# Designing a minibinder for a ketosteroid isomerase-related protein

The target is a ketosteroid isomerase-related protein from Betaproteobacteria, and the sequence used here may be just one domain of it.

Target sequence: MSLHADQSTDVITRFNLAFQQYTPDALPALLAEHCVLENTSAGPNGLRHVGRAACLAVWQAIAADRGGRFELEEVIALGDTTLIYWCYHRISPASSTRGVNIMRVQDGLIVDARGYVKAG

Starting binder, 90 residues: SEMEREARRLVREIVRIAKRDGAEAAIERAEEAKREKKRELREEYGGESEEERERMRFAFFYRVLLILSAEPGFPQDLFDEIYRRLIEDD

This is the structural model for those sequences.
Amino acid sequence: MSLHADQSTDVITRFNLAFQQYTPDALPALLAEHCVLENTSAGPNGLRHVGRAACLAVWQAIAADRGGRFELEEVIALGDTTLIYWCYHRISPASSTRGVNIMRVQDGLIVDARGYVKAG
Amino acid sequence: SEMEREARRLVREIVRIAKRDGAEAAIERAEEAKREKKRELREEYGGESEEERERMRFAFFYRVLLILSAEPGFPQDLFDEIYRRLIEDD
Repeated sequence: MSLHADQSTDVITRFNLAFQQYTPDALPALLAEHCVLENTSAGPNGLRHVGRAACLAVWQAIAADRGGRFELEEVIALGDTTLIYWCYHRISPASSTRGVNIMRVQDGLIVDARGYVKAG
Repeated sequence: SEMEREARRLVREIVRIAKRDGAEAAIERAEEAKREKKRELREEYGGESEEERERMRFAFFYRVLLILSAEPGFPQDLFDEIYRRLIEDD
């Protein structure tokens, strides 16, 4: 394994682990200061969250929520971009949501993320 | 849930204070809420480890911050400062 070629893989692996292991405190070190997250969730800028703290507000709340379970279906690395295919399971009431995150990493930090939820 | 209702109540209070009394007052309210939550958890969960009480406190404030992040028109620099005070300053 090349240490320098795998910075993106390392960051994304640690990102996924934060949700799988419910360790929201592992997330702050992974994000660039000007990280931008765009997904279906509402936020101060509609579906767009600008800045590290705003992105962390979304992701840390999810990672801390033991009423949900994150299942990693597939990870496809394409240079500085990684596709994360996931399924998120709620316990009560039982439900499952599938989606994909398109993550971009620069200099070992997540700079951009776009999330899409599969419609039923 | 009771945590969800409590978190929403605190967010409404912080937003009201920010509008009425400004950013510094909102920050002070957030810090007061952190102290109150620490005290409540020591009183209610004194038999648990400090680590478990910390986990409960952070879970609550992650929820508060998520709800606050969705508040229309809430200033981003104020949100960032409140995030730091609740999550990073300990």

The site centres on an alanine-rich target helix carrying R52, A53, A54, L56, A57, V58, Q60, A61 and A64. Around it lie the helical P24, the strand residues H49 and V50, and the loop residues L47, G51 and R66. The binder meets this surface with its helices 3 and 4.

All structures and outcomes described here are predictions from a structural model, and none has been verified by measurement. Each variant makes one substitution in the running best, which at first is the starting binder.

## The face against the target helix

Does the F79L variant gain or lose affinity compared with the running best?

Result: It is predicted to lose a great deal. Binder F79, on helix 4, packs against target A53 and A57, whereas the leucine variant finds no reliable placement. Alanines leave a shallow surface, which a broad ring may cover better than a branched chain.

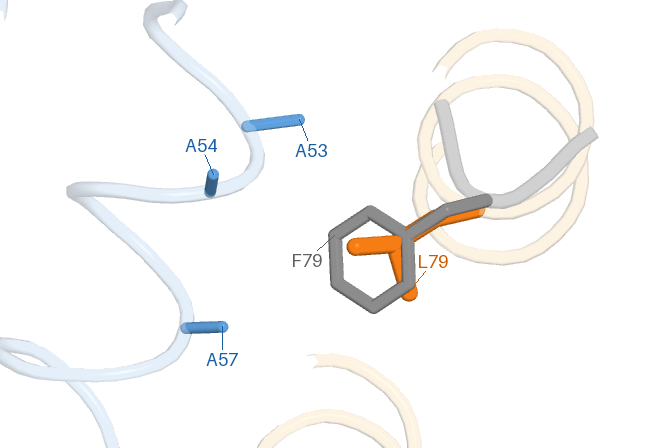
F79L overlaid on the earlier pose near target A53, A54 and A57, with the old side chain gray, the new one orange and target residues blue. Throughout, dashed lines are the polar contacts of just the one model drawn; the description keeps to bonds found in a majority of the models.

How would you describe the impact of L66D on binding?

Result: Strongly negative, the model suggests. Binder L66, on helix 3, rests on target V58 and A61. With aspartate the complex becomes uncertain, probably because a charge sheds water at a high cost and finds no partner among these nonpolar side chains.

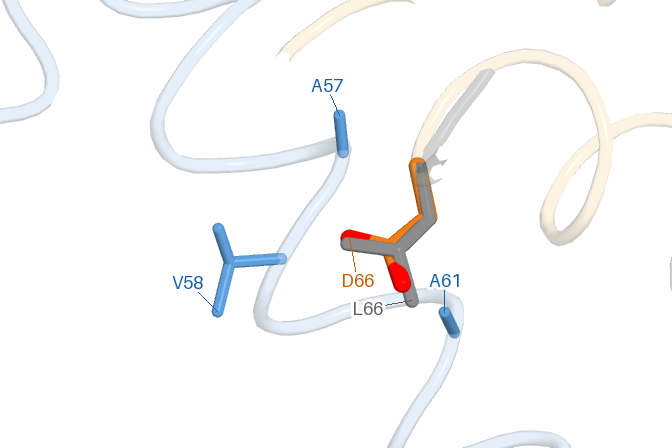
L66D overlaid on the earlier pose near target A57, V58 and A61.

Up, down, or flat: binding after S69A?

Result: Far down, as predicted. Binder S69, on helix 3, lies against target P44, and the alanine variant has no dependable pose. Only a hydroxyl is removed, and that single packing contact does not explain so large a loss.

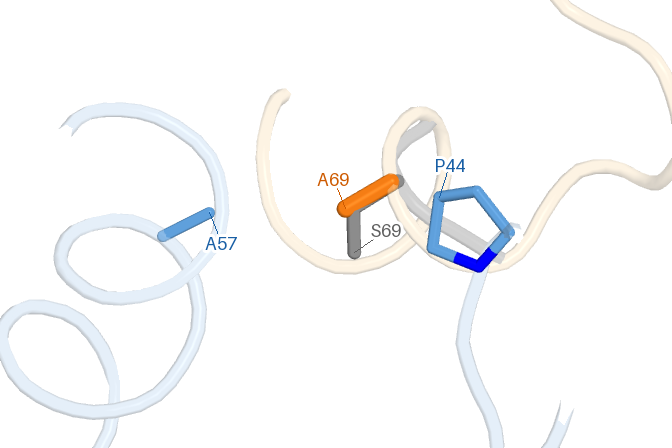
S69A overlaid on the earlier pose near target P44 and A57.

Where does the Y62H variant land relative to the running best?

Result: Far below it in the prediction. Binder Y62, on helix 3, spreads across target P24, Q60, A61 and A64. Histidine leaves the docking unresolved, perhaps because its smaller, more polar ring cannot cover the same patch.

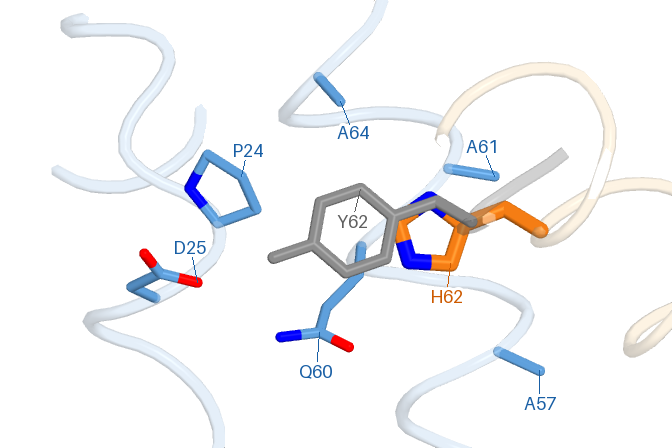
Y62H with target P24, Q60, A61 and A64.

## Charged, polar and aromatic contacts

If the binder carried R55A, would its binding get stronger?

Result: No, it is expected to weaken sharply. Binder R55, on helix 3, sits close to target R66, another positive charge. Removing it should ease repulsion, yet the model can no longer place the binder with confidence. The contacts do not account for this.

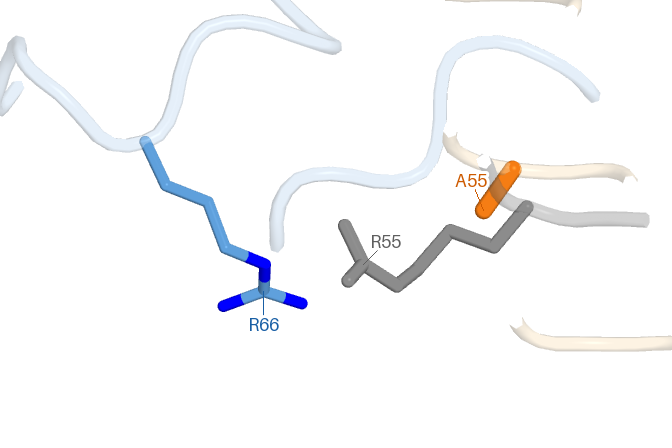
R55A with target R66.

Does the S69M variant gain or lose affinity?

Result: It loses heavily in the model. The serine's contact with target P44 gives way to an uncertain complex. Methionine may be too long for the space, although size cannot be the whole story, since alanine also fares badly.

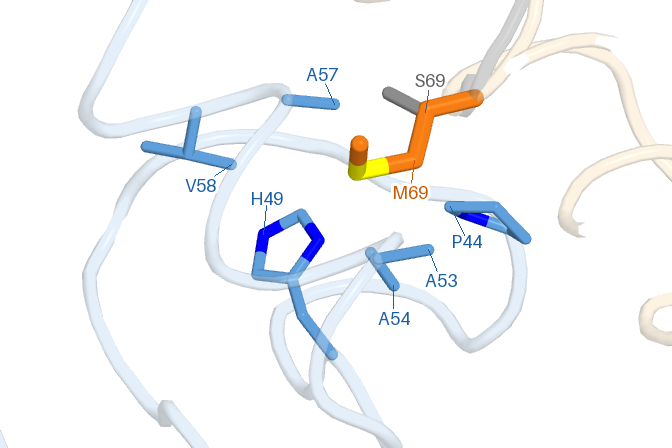
S69M overlaid on the earlier pose near target P44, H49, A54 and A57.

What impact does Y62D have on binding?

Result: A very negative one, most likely. Aspartate removes the ring that lies over target P24, Q60, A61 and A64, and no convincing pose remains. As with histidine, lost coverage is a plausible cause, here compounded by a charge on a mostly nonpolar patch.

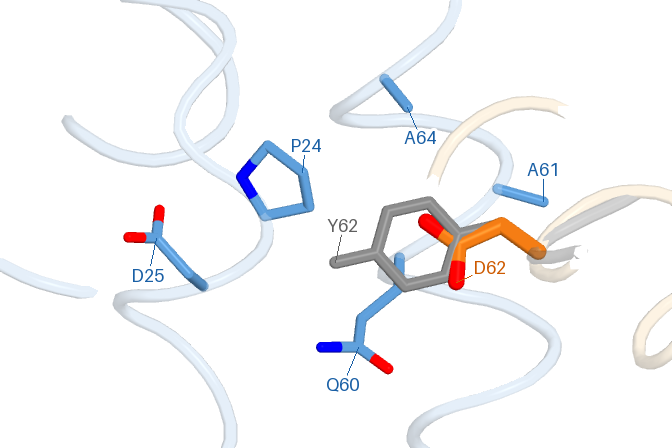
Y62D overlaid on the earlier pose near target P24, Q60, A61 and A64.

Is binding up, down, or flat after Y83I?

Result: Predicted binding is steeply down. Binder Y83, on helix 4, packs against target A53 and L56 and hydrogen-bonds to Q60. The isoleucine variant does not dock reliably, possibly because it has neither the reach nor the hydroxyl for that bond.

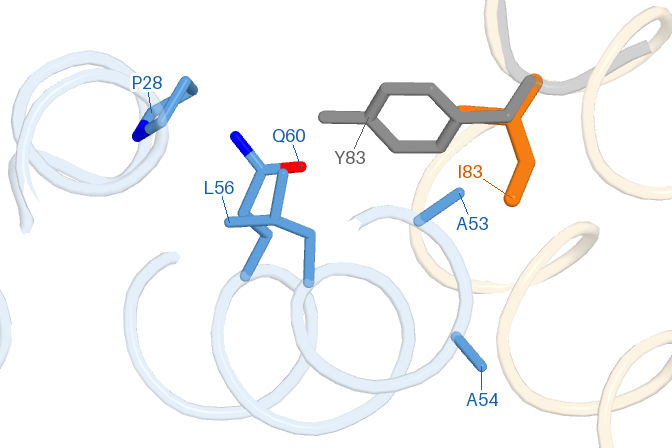
Y83I overlaid on the earlier pose near target A53, L56 and Q60.

## Helix 3 beside the target loop

Where does the A70S variant land relative to the running best?

Result: Above it, by the model's reckoning, so A70S is carried forward. Binder A70, on helix 3, only grazes target A42, G43 and P44, and the serine keeps no consistent contact at all. Elsewhere, binder L66 gains packing against target A57. The benefit may therefore come from a small change in how the helix sits.

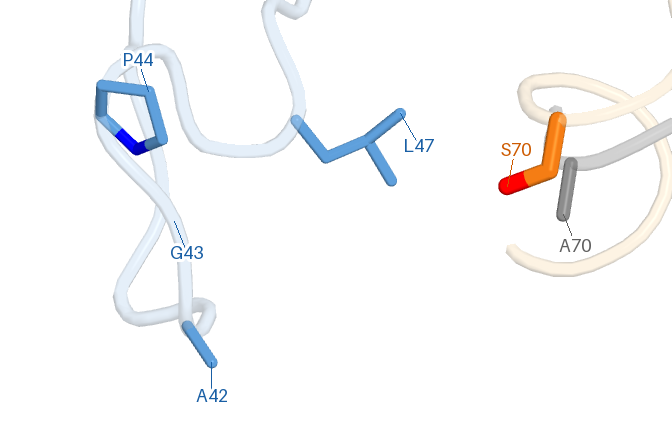
A70S with target A42, G43, P44 and L47.

Would adding S69D make binding stronger?

Result: No, the model expects it to be much weaker. In the new running best, binder S69 lightly brushes target H49 and A57, and aspartate leaves the pose in doubt. Together with alanine and methionine, this suggests a need for a side chain that is small, polar and uncharged.

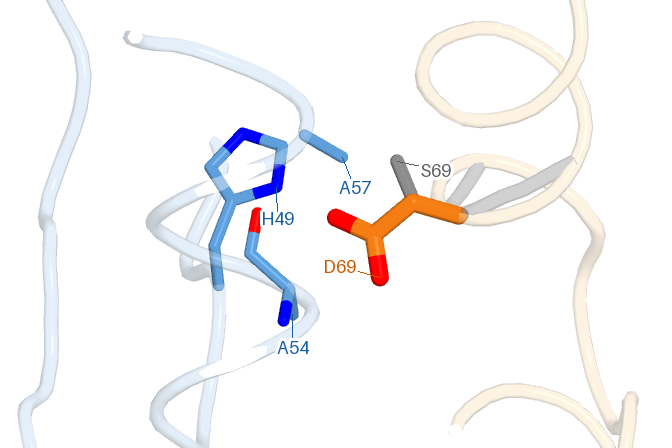
S69D overlaid on the earlier pose near target H49, A54 and A57.

## The rings over the target's alanines

Does the F79I variant gain or lose affinity?

Result: Its computed affinity falls a long way. Binder F79 now lies on target A53 and A54, while isoleucine yields no trustworthy complex. As with leucine, being hydrophobic seems insufficient without the flat ring.

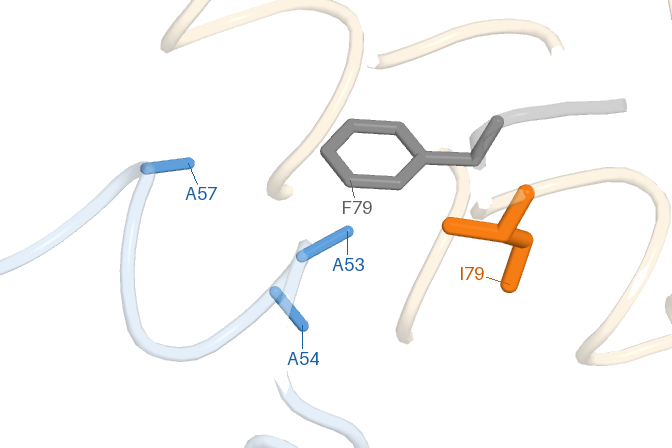
F79I with target A53, A54 and A57.

How would you describe the impact of F79A?

Result: Severely negative, most likely. A methyl group replaces the ring covering target A53 and A54, and the binder has no settled position. These small target residues probably rely on the binder to supply the bulk between the helices.

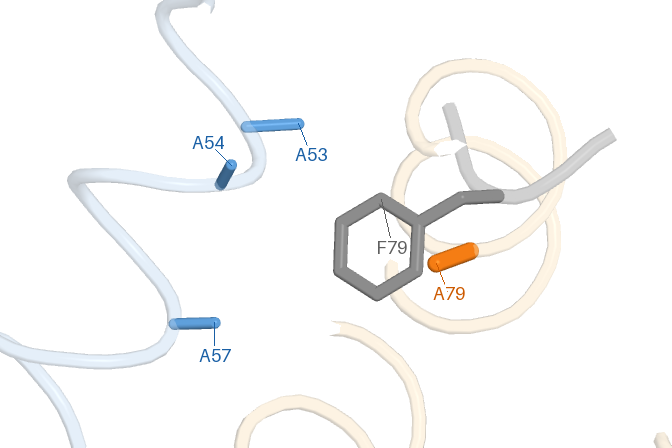
F79A overlaid on the earlier pose near target A53, A54 and A57.

Up, down, or flat: binding after Y62A?

Result: Well down in the prediction. Alanine retains contact with target A61 but loses P24, Q60 and A64, which binder F58 takes over. The patch evidently accepts another ring, but that arrangement does not make up for the missing tyrosine.

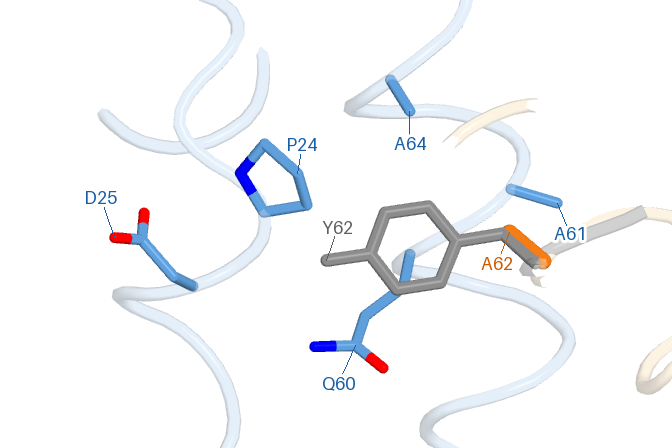
Y62A with target P24, Q60, A61 and A64.

## The middle of the interface and its edges

Where does the L66A variant land relative to the running best?

Result: It is predicted to land above it, and L66A is kept alongside A70S. The leucine packs against target A57, V58 and A61, which alanine only skims. Meanwhile binder S69 gains a hydrogen bond to target H49 and packing against A54, and binder E88 loses its salt bridge to target R52. A smaller side chain may let helix 3 settle differently, without the charge that aspartate brings to this nonpolar spot.

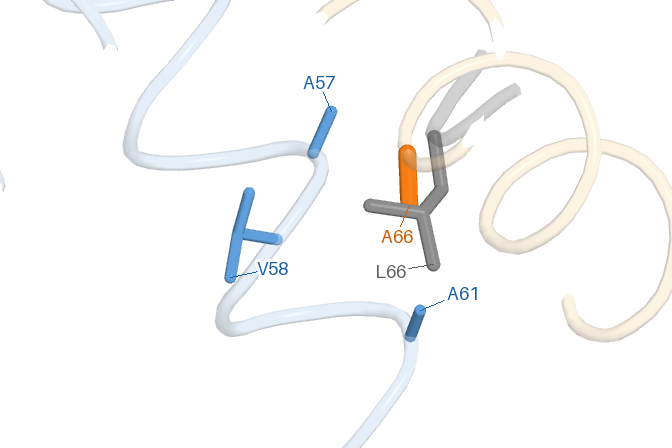
L66A with target A57, V58 and A61.

If the binder also carried L65Q, would binding strengthen?

Result: No, a large drop is expected. Binder L65, on helix 3, makes only glancing contact with target A57, yet the glutamine variant cannot be placed reliably. So light a contact explains little, and the leucine may instead support the binder's own packing.

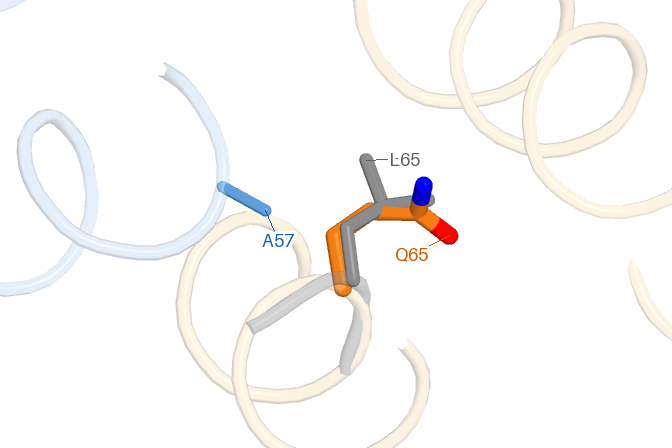
L65Q with target A57.

Does the R55L variant gain or lose affinity?

Result: The model predicts a major loss. Leucine removes the positive charge near target R66 while keeping more bulk than alanine, but the pose again becomes uncertain. Whatever the arginine contributes is not apparent from its target contacts.

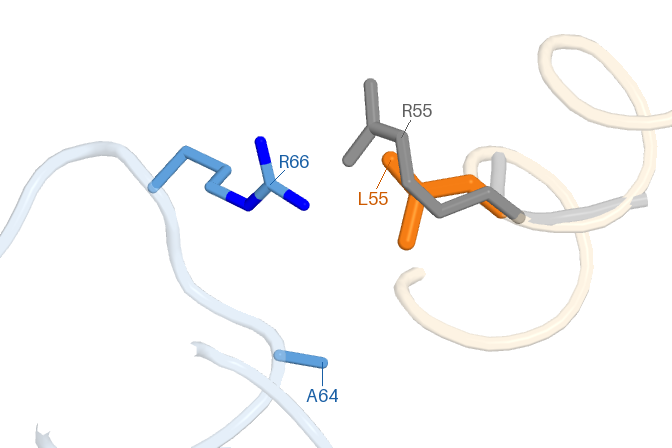
R55L overlaid on the earlier pose near target A64 and R66.

What is the impact of Y83F on binding?

Result: Most likely very negative. Phenylalanine keeps a ring that could pack against target A53 and L56, but it cannot hydrogen-bond to Q60, and no secure pose emerges. Since only the hydroxyl differs, that bond is a likely reason, which also fits the isoleucine result.

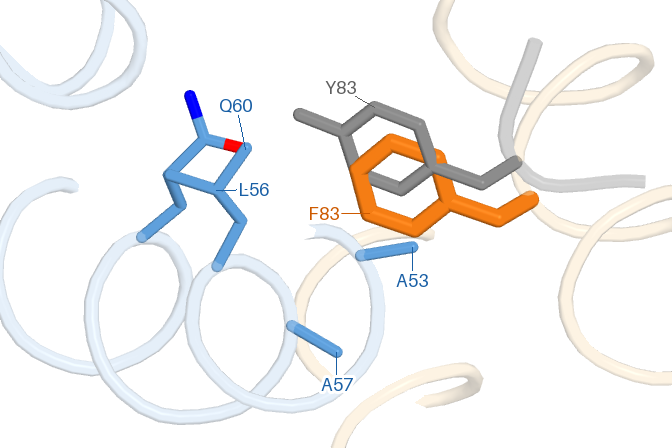
Y83F with target A53, L56, A57 and Q60.

## The whole interface

The best design overall is L66A/A70S. Its interface is modelled with confidence, and it is predicted to bind far better than the starting binder.

Final sequence: SEMEREARRLVREIVRIAKRDGAEAAIERAEEAKREKKRELREEYGGESEEERERMRFAFFYRVLAILSSEPGFPQDLFDEIYRRLIEDD

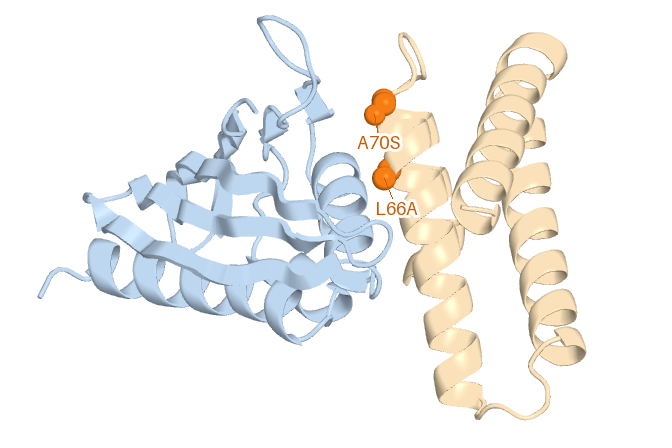
The final complex, with the target pale blue, the binder pale orange and the side chains changed from the start shown as orange spheres.

## What this target wants from a binder

The predictions favor aromatic rings laid over the target's alanine-rich helix. Binder Y62 covers target P24, Q60, A61 and A64, binder F79 covers A53 and A54, and binder Y83 rests on A53 and L56. Every replacement tried at these positions is much worse in the model.

Hydrogen bonds accompany this packing, from binder Y83 to target Q60, from binder S69 to target H49, and from binder Q76 to the backbone of target V50. The variants support keeping both hydroxyls, while Q76 is untested.

On helix 3, the model prefers alanine at position 66 and serine at 70, apparently for indirect reasons, and the salt bridge from binder E88 to target R52 seems dispensable. It disfavors aspartate at binder positions 62, 66 and 69 and glutamine at 65. It also argues against replacing binder R55 with a nonpolar residue simply because a like charge lies nearby.